# Nanobody designs against a NusG family protein

The target was a transcription termination/antitermination NusG family protein from *Collinsella aerofaciens*.

Target sequence: MLVWYVIQVINGREDVVRERIERMVPADAMQELFYPQYQTEIKVHGEWVNTTKPLFPGYLICDTADPRTVQQYLLRMDDFARVLSQDGQFVPLAKEEAQLIGSFTHRGGPRSAHERGPKRR

Starting nanobody, numbered sequentially along the chain: EVQLVESGGGLVQAGGSLRLSCAASGSVSSINILGWYRQAPGKQRVVVASILNEGTVGYSNSVKGRFTISRDNAKNTVYLQMNSLKPEDTAVYYCWLMRGITTTYWGQGTQVTVSS

Backbone model:
Amino acid sequence: MLVWYVIQVINGREDVVRERIERMVPADAMQELFYPQYQTEIKVHGEWVNTTKPLFPGYLICDTADPRTVQQYLLRMDDFARVLSQDGQFVPLAKEEAQLIGSFTHRGGPRSAHERGPKRR
Amino acid sequence: EVQLVESGGGLVQAGGSLRLSCAASGSVSSINILGWYRQAPGKQRVVVASILNEGTVGYSNSVKGRFTISRDNAKNTVYLQMNSLKPEDTAVYYCWLMRGITTTYWGQGTQVTVSS
């Protein structure tokens, strides 16, 4: 079962908080946790350079069947981290949203391995 | 909120071209990602092409080299130029928009039918 939830963190703290969550939350409560990023090119001193940019600054993606348990562990952390919810319910990403995020991040299920690189401007 | 209005669908012979447009209106100042999905008869809705705010694009394998996504930020409009159309491209095409990771909007869909 692959269900992605969103964990909000402080912008700029994503990698540190991701590592702390991975240490705090048992592996059987969370199948995967990642900071969605994408590859692009920027022009530096006249040359195109590959770089990685965050897709959604301030957010992590969590593959879990039990977001309530994940949230209970997050409440014990000093860092701000919370599973996003609406009307008291944890809201998973829709299949289409996960598909889109997967297509840019080279992550999750059958991503297009033949995606062309970013267009030059 | 945000409203998405698609246009440009229709009936075309195989090998032909169509250009889809999607105009976004409403609270559009924070758009991160625009894209196109399609749903063929009896199939799940799948991503076709997407474009990030800074212009990075992604395409599904089935359309690479034939379809081009672009956007006009001044008009808050995304385009899908579809060339070398095949019967398997027949589907309802949906414009799609993410504003941040938490908010998604869908257009009404526009039918594209490619006859042999």

All structures and binding effects here were computed rather than measured, and the predictions may be mistaken.

## L52P

With L52P in CDR2, the design was expected to be a much weaker binder than the starting nanobody, which remained the current lead. Leu52 had rested against the target's Tyr38, Leu55 and Phe104, and the proline variant could not be placed reliably. Proline probably lacked the reach for this hydrophobic patch and may have distorted the backbone.

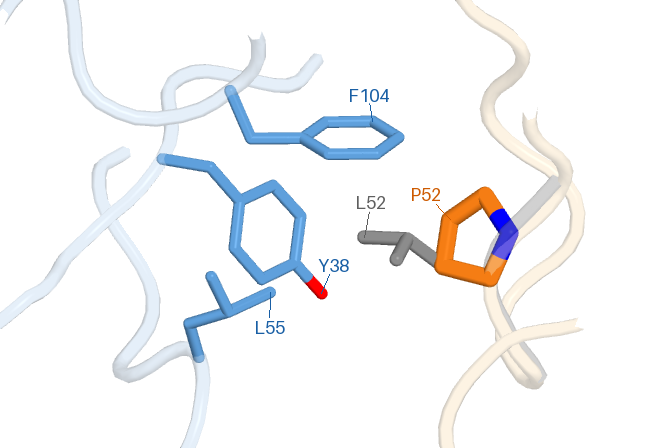
L52P laid onto the earlier design's pose near Tyr38, Leu55 and Phe104, with the old side chain gray, the new one orange and target residues blue. Here and below, any dashes link polar atoms that lie close in one sampled model; the description keeps to bonds found in a majority of the models.

## I33D

The CDR1 mutation I33D also gave a much weaker predicted binder and was dropped. Ile33 had touched Leu100 on a target helix, whereas the aspartate variant had no dependable binding position. Burying a charge beside leucine would be costly, which may explain the result.

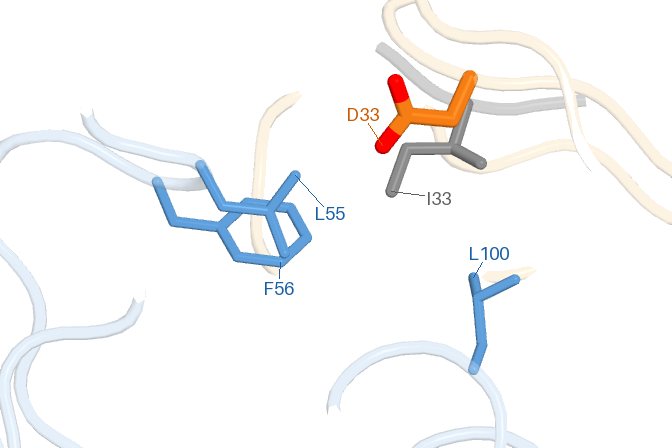
I33D laid onto the earlier design's pose, with target Leu55, Phe56 and Leu100.

## G58K, I101P and T102L

Combining G58K in CDR2 with I101P and T102L in CDR3 produced a design expected to be a stronger binder, and it became the current lead.

The nanobody shifted on the target. Lys58 lay against the target's Phe104, which glycine had only grazed. Pro101 kept the isoleucine's contacts with target Val6, Phe56 and Tyr59 but lost the one with target Ile101. Where Thr102 had hardly reached the target's Leu84, Leu102 met Leu84, Val91 and Leu93, and its backbone hydrogen-bonded to Glu97. Leucine plausibly suited these greasy loop residues, though the gain could not be assigned to any one mutation.

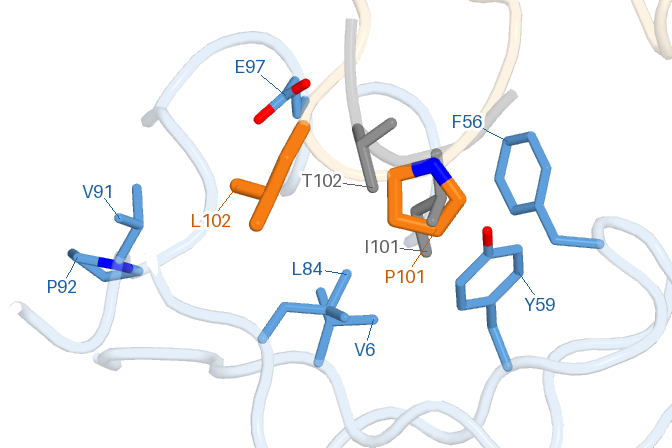
I101P and T102L among target Val6, Phe56, Tyr59, Leu84, Val91 and Glu97.

## I33A, G100S and L102T

A design carrying I33A in CDR1 with G100S and L102T in CDR3 was expected to be a weaker binder than the current lead and was set aside. Ile33 had by now been touching the target's Leu55, Phe56 and Leu100, while Ala33 made no lasting contact, although the binder's Met98 picked up Leu100. Ser100, like the glycine, only skimmed the target. Thr102 touched target Val6 but gave up Leu84, Val91, Leu93 and the hydrogen bond to Glu97, a possible source of the decline.

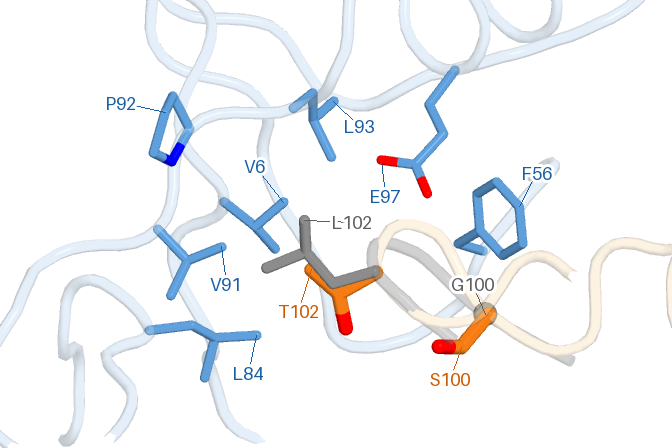
L102T and G100S near target Val6, Phe56, Leu84, Val91, Leu93 and Glu97.

## I33A

On its own, I33A was expected to make a stronger binder, and this design became the current lead. Ala33 traded the isoleucine's contacts with target Leu55, Phe56 and Leu100 for one with Phe104. The binder's Arg45 gained contact with Glu96, Val47 with Ser103, and Lys58 hydrogen-bonded to the backbone of Gln39. Meanwhile, framework residues Tyr37 and Gln44 let go of the target's Glu96 and Lys95, respectively.

The smaller side chain may have let the nanobody settle more comfortably against the helix. The result also pointed to G100S, L102T or both as the burden in the previous design.

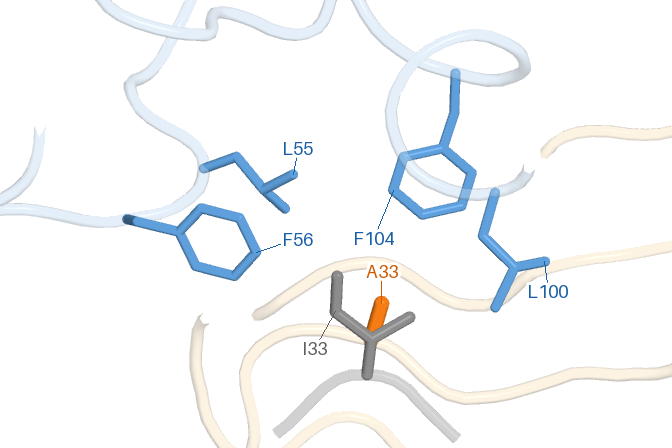
I33A beside target Leu55, Phe56, Leu100 and Phe104.

## A33W, W96F, P101S and L102V

A33W in CDR1, together with W96F, P101S and L102V in CDR3, gave a much weaker predicted binder that was not kept. No trustworthy complex emerged. In the current lead, Ala33 and Trp96 had shared the target's Phe104, Trp96 also covered Leu100, and Pro101 and Leu102 occupied the hydrophobic surface around Val6. Crowding at position 33 and reduced coverage by CDR3 were both plausible causes.

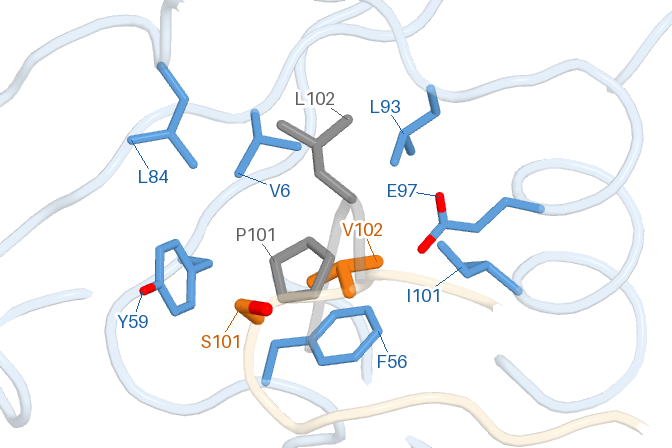
L102V and P101S laid onto the earlier design's pose, with target Val6, Phe56, Tyr59, Leu84 and Leu93.

## N32Y

After N32Y in CDR1, the design was expected to bind about as well as the current lead, which stayed in place. Asn32 had hydrogen-bonded to the backbone of target Leu55 and touched Phe56. Tyr32 lay against both without that bond, so added nonpolar contact may have offset the lost polar one.

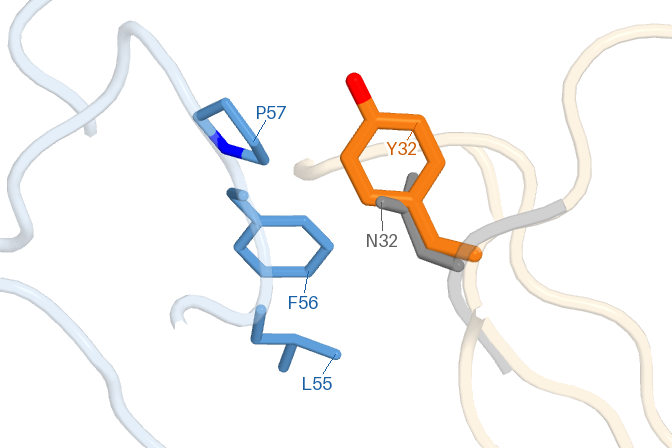
N32Y beside target Leu55, Phe56 and Pro57.

## L52W

A much weaker binder was predicted for L52W, and CDR2 kept its leucine. Trp52 retained the target's Tyr38 and Phe104 and added Leu55, while the binder's Ser50 reached Phe104 and Trp106 reached Glu97. However, Asn32 lost the target's Phe56, Ala33 lost Phe104 and Val47 lost Ser103. The large ring appeared to win its own contacts by displacing other parts of the nanobody.

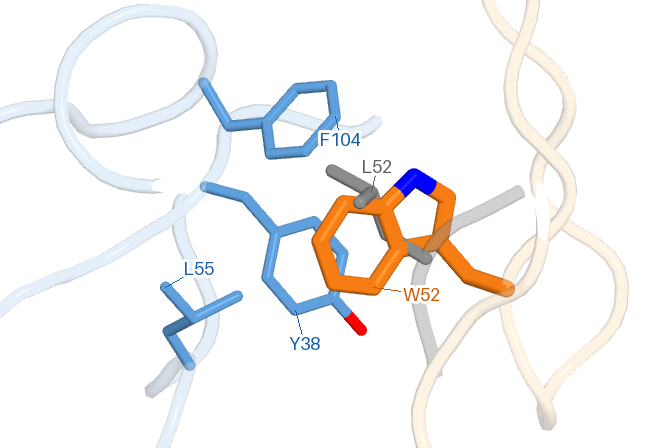
L52W against target Tyr38, Leu55 and Phe104.

## S50R, N53D and L102W

Introducing S50R and N53D in CDR2 with L102W in CDR3 was expected to yield a much weaker binder, so none was carried forward. The position of this variant on the target was uncertain. Ser50 had sat just within reach of target Phe104, and Asn53 had hydrogen-bonded to Tyr38 and the backbone of Pro54. Aspartate cannot donate such bonds through its side chain, and arginine or tryptophan may have crowded the hydrophobic surfaces, but these effects were not separated.

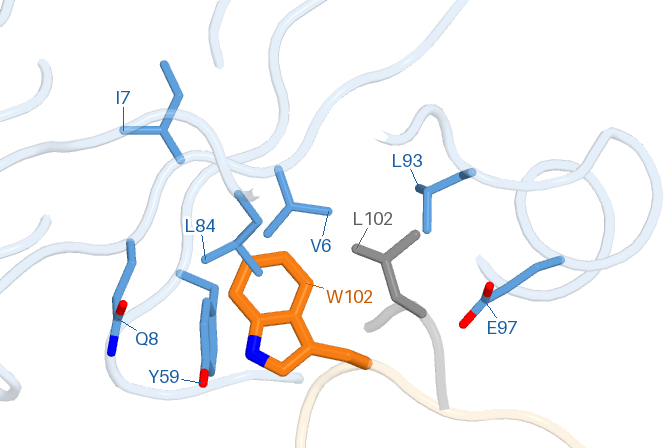
L102W laid onto the earlier design's pose, near target Val6, Tyr59, Leu84, Leu93 and Glu97.

## V28I, S29A, E54D and V57K

With V28I and S29A in CDR1 and E54D and V57K in CDR2, the design was expected to be a stronger binder. All four mutations passed into the current lead.

Positions 28, 29 and 57 had no lasting target contact before or after, and Glu54 had none in the previous lead. Asp54, by contrast, hydrogen-bonded to the target's Tyr38 and Thr40 and formed a salt bridge with Lys53. The binder's Asn53 also gained a bond to the backbone of Leu55, while Thr56 lost contact with Tyr38. The shorter acid seemed to fit these polar strand residues well, making it the likeliest contributor, although it was never introduced alone.

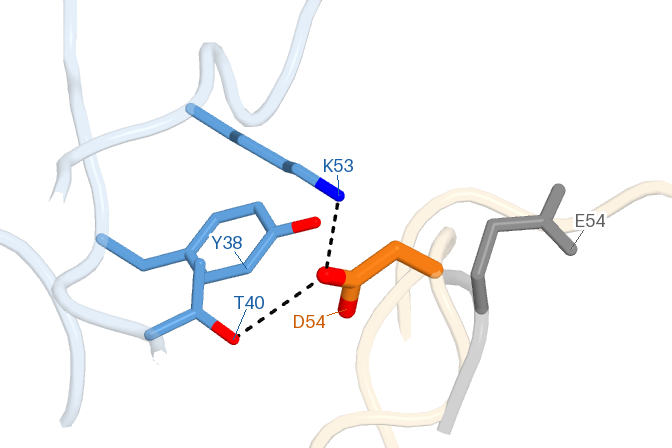
E54D with target Tyr38, Thr40 and Lys53.

## G55D

G55D in CDR2 left the expected binding essentially unchanged and was not adopted. Neither glycine nor aspartate held a contact with the target, although the neighboring Thr56 regained the target's Tyr38. The added charge probably remained in solvent.

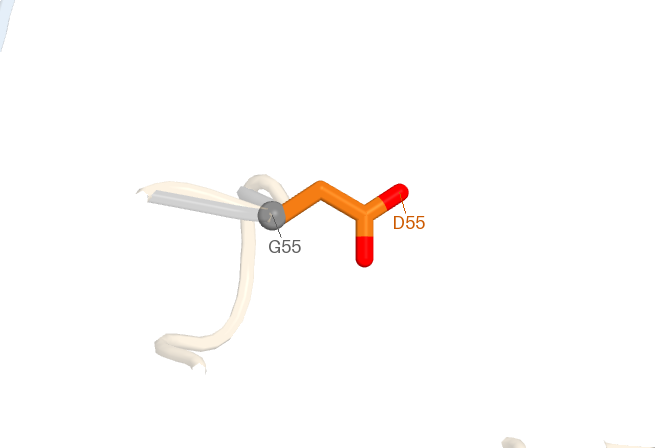
G55D, with no target residue close enough to be drawn.

## P101L

The CDR3 mutation P101L was expected to make a weaker binder, and proline stayed. Leu101 kept the target's Val6, Phe56 and Tyr59 and added Leu93, but the adjacent Leu102 lost Leu84. In CDR2, Asp54 lost hydrogen bonds to Tyr38 and Thr40, while Thr56 gained contact with Tyr38. Proline's compact, rigid ring may have held CDR3 in a shape that let both loops engage.

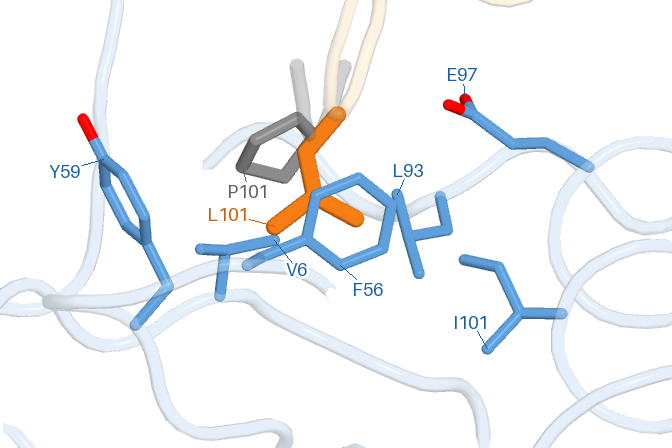
P101L among target Val6, Phe56, Tyr59 and Leu93.

## D54N, P101G and T104I

D54N in CDR2, combined with P101G and T104I in CDR3, gave a design expected to be a much weaker binder, and it was discarded. It could not be positioned with confidence. The mutations removed the charge that paired with target Lys53, the ring that sat against Val6, Phe56 and Tyr59, and the hydroxyl suited to bonding with Glu97. Any of these losses could have mattered.

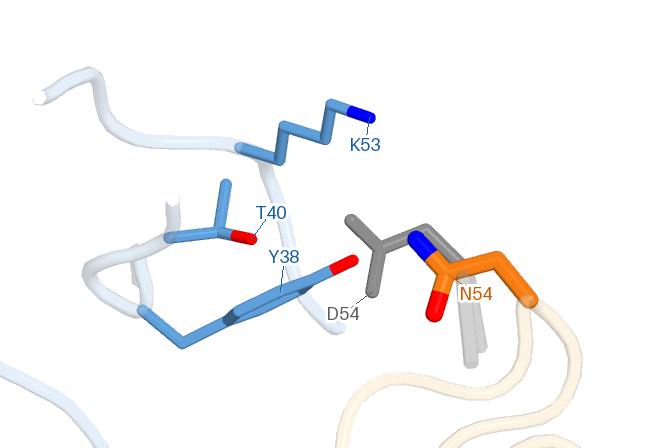
D54N laid onto the earlier design's pose, with target Tyr38, Thr40 and Lys53.

## S30D, N53G and G55D

S30D in CDR1 with N53G and G55D in CDR2 was predicted to be neither a stronger nor a weaker binder, so the current lead stood. Positions 30 and 55 stayed clear of the target. Gly53 only brushed the target's Tyr38, giving up the asparagine's hydrogen bonds to that residue and to the backbone of Pro54 and Leu55. The contacts did not explain why this cost so little, but Asn53 appeared dispensable in this combination.

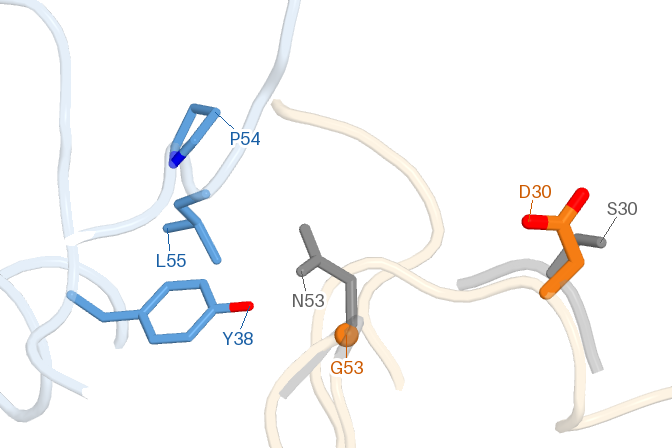
N53G and S30D, with target Tyr38, Pro54 and Leu55.

## D54E, T103I and T104I

A design with D54E in CDR2 and T103I and T104I in CDR3 was expected to be a weaker binder and was not retained. Glu54 still hydrogen-bonded to the target's Tyr38 and Thr40 but lacked the salt bridge to Lys53. Ile103 lost the threonine's faint contact with target Glu97, and Ile104 touched Glu97 without a hydrogen bond. The binder's Val47 also left Ser103. The missing polar interactions offered a reasonable explanation, though their shares were unknown.

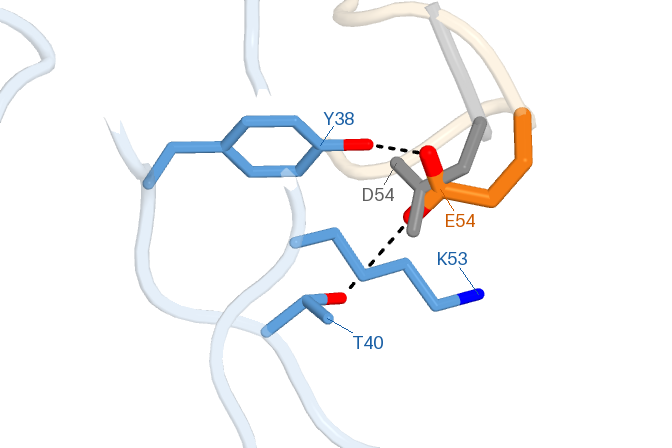
D54E beside target Tyr38, Thr40 and Lys53.

## P101F

For P101F in CDR3, the prediction was a much weaker binder, and the current lead was kept. Phe101 met the same target residues as proline: Val6, Phe56 and Tyr59. Elsewhere, the binder's Ser50 gained Phe104 and Thr56 gained Tyr38, but Asn32 and Asn53 lost their respective hydrogen bonds to Leu55 and Tyr38, and Arg45 left Glu96. As with leucine, a larger residue here seemed to disturb the wider interface.

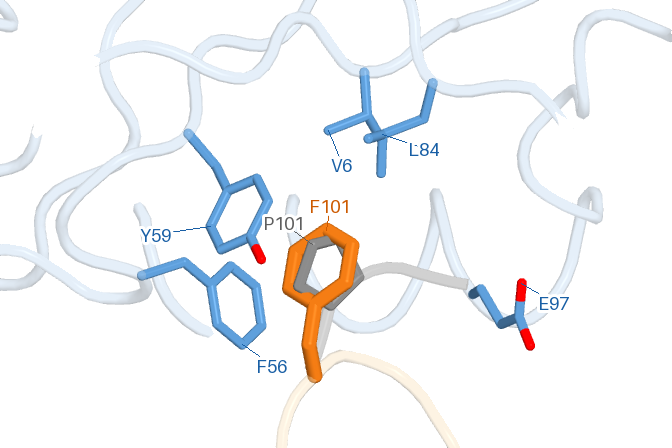
P101F near target Val6, Phe56, Tyr59, Leu84 and Glu97.

## L52R

L52R in CDR2 was expected to give a weaker binder and was left behind. Arg52 added the target's Leu55 to the leucine's contacts with Tyr38 and Phe104, but formed no salt bridge. The binder's Asn53 lost Tyr38 and Asn32 lost Phe56, despite new contacts from Asn32 to the Pro54 backbone, Ala33 to Phe56 and Ser50 to Phe104. Arginine's aliphatic stem may have partly replaced leucine, while its length and charge suited the patch poorly.

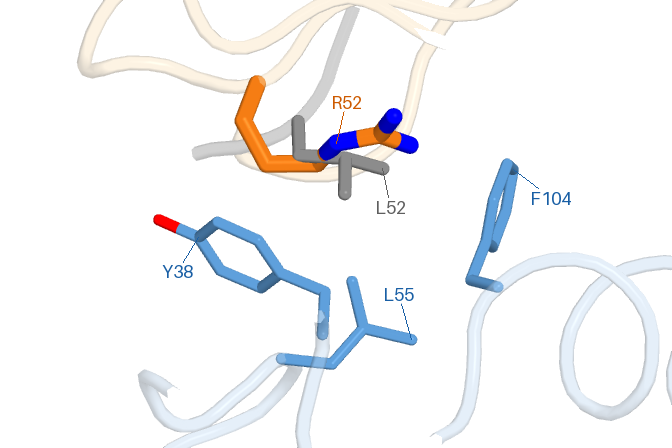
L52R against target Tyr38, Leu55 and Phe104.

## L52S, T56L, G100I and T104K

Together, L52S and T56L in CDR2 and G100I and T104K in CDR3 produced a much weaker predicted binder, which was dropped. No reliable binding arrangement was found. Serine offered little to cover the target's Tyr38 and Phe104, and leucine could not reproduce Thr56's side-chain hydrogen bonding with Thr40. Gly100 and Thr104 had both been near the target's Glu97, where larger residues may have been hard to fit. No single cause could be identified.

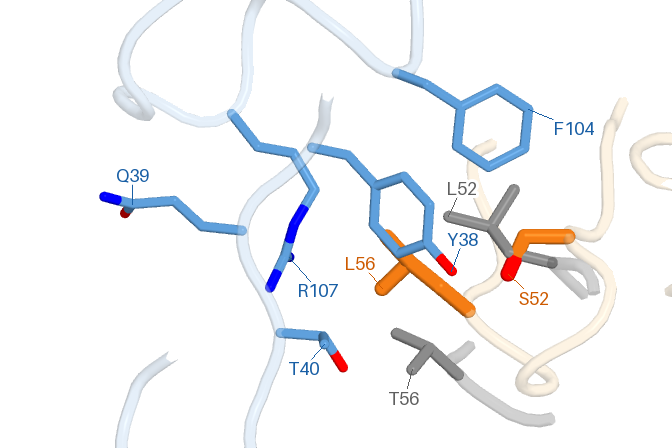
T56L and L52S laid onto the earlier design's pose, with target Tyr38, Gln39, Thr40 and Phe104.

## L52F, N53V, T56N and G100Y

With L52F, N53V and T56N in CDR2 and G100Y in CDR3, the design was expected to be a weaker binder, leaving the current lead unchanged. Phe52 added the target's Leu55 to Tyr38 and Phe104. Val53 lost the asparagine's hydrogen bonds, Asn56 touched target Thr40 without bonding to it, and Tyr100 made only glancing contacts. Asp54 lost its backbone bond to Tyr38. As with L52W, Ala33 left the target's Phe104 and Val47 left Ser103, which suggested crowding at position 52 without isolating it.

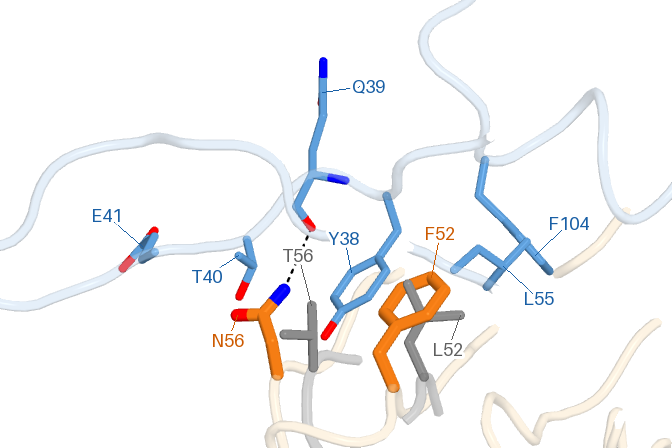
L52F and T56N near target Tyr38, Thr40, Leu55 and Phe104.

## What the predictions favored for this target

The best design carried V28I, S29A, I33A, E54D, V57K, G58K, I101P and T102L. It had a confidently modelled interface and was expected to be a much stronger binder than the starting nanobody.

Final sequence: EVQLVESGGGLVQAGGSLRLSCAASGSIASINALGWYRQAPGKQRVVVASILNDGTKKYSNSVKGRFTISRDNAKNTVYLQMNSLKPEDTAVYYCWLMRGPLTTYWGQGTQVTVSS

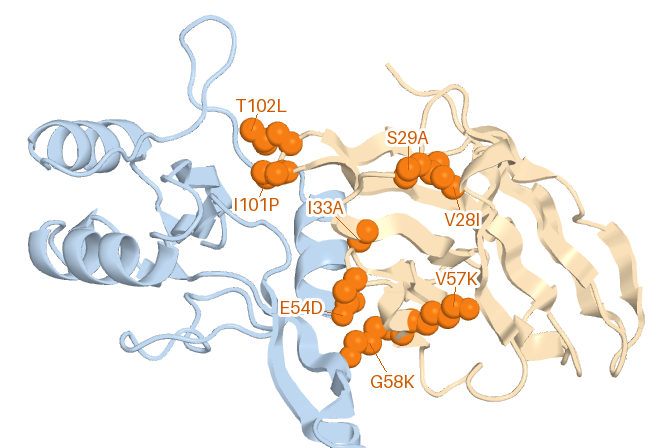
The final complex, with the target pale blue, the binder pale orange and side chains that differ from the start shown as orange spheres.

The predictions favored closely fitted hydrophobic side chains at the center of the interface. A small alanine at binder position 33 and a medium-sized leucine at 52 met the target's Phe104, with Leu52 also against Tyr38. In CDR3, compact Pro101 suited target Val6, Phe56 and Tyr59, and Leu102 reached Leu84, Val91 and Leu93. The binder's Trp96, Met98, Val47 and Trp106 covered the helix around Leu100, although none was varied alone.

Around that center, the favored design used short polar residues: Asp54 toward the target's Tyr38, Thr40 and Lys53, Thr56 toward Thr40, and Thr104 toward Glu97. Lys58 reached the backbone of Gln39. The support for these choices came from combined mutations and was therefore less direct. Binder positions 30, 32, 53 and 55 tolerated some change without a predicted gain.

The predictions argued against an acid at position 33, against proline, arginine or a bulky aromatic at 52, and against replacing Pro101 with leucine or phenylalanine. Larger side chains at 52 and 101 often touched more of the target themselves, but were accompanied by lost contacts elsewhere and weaker predicted binding.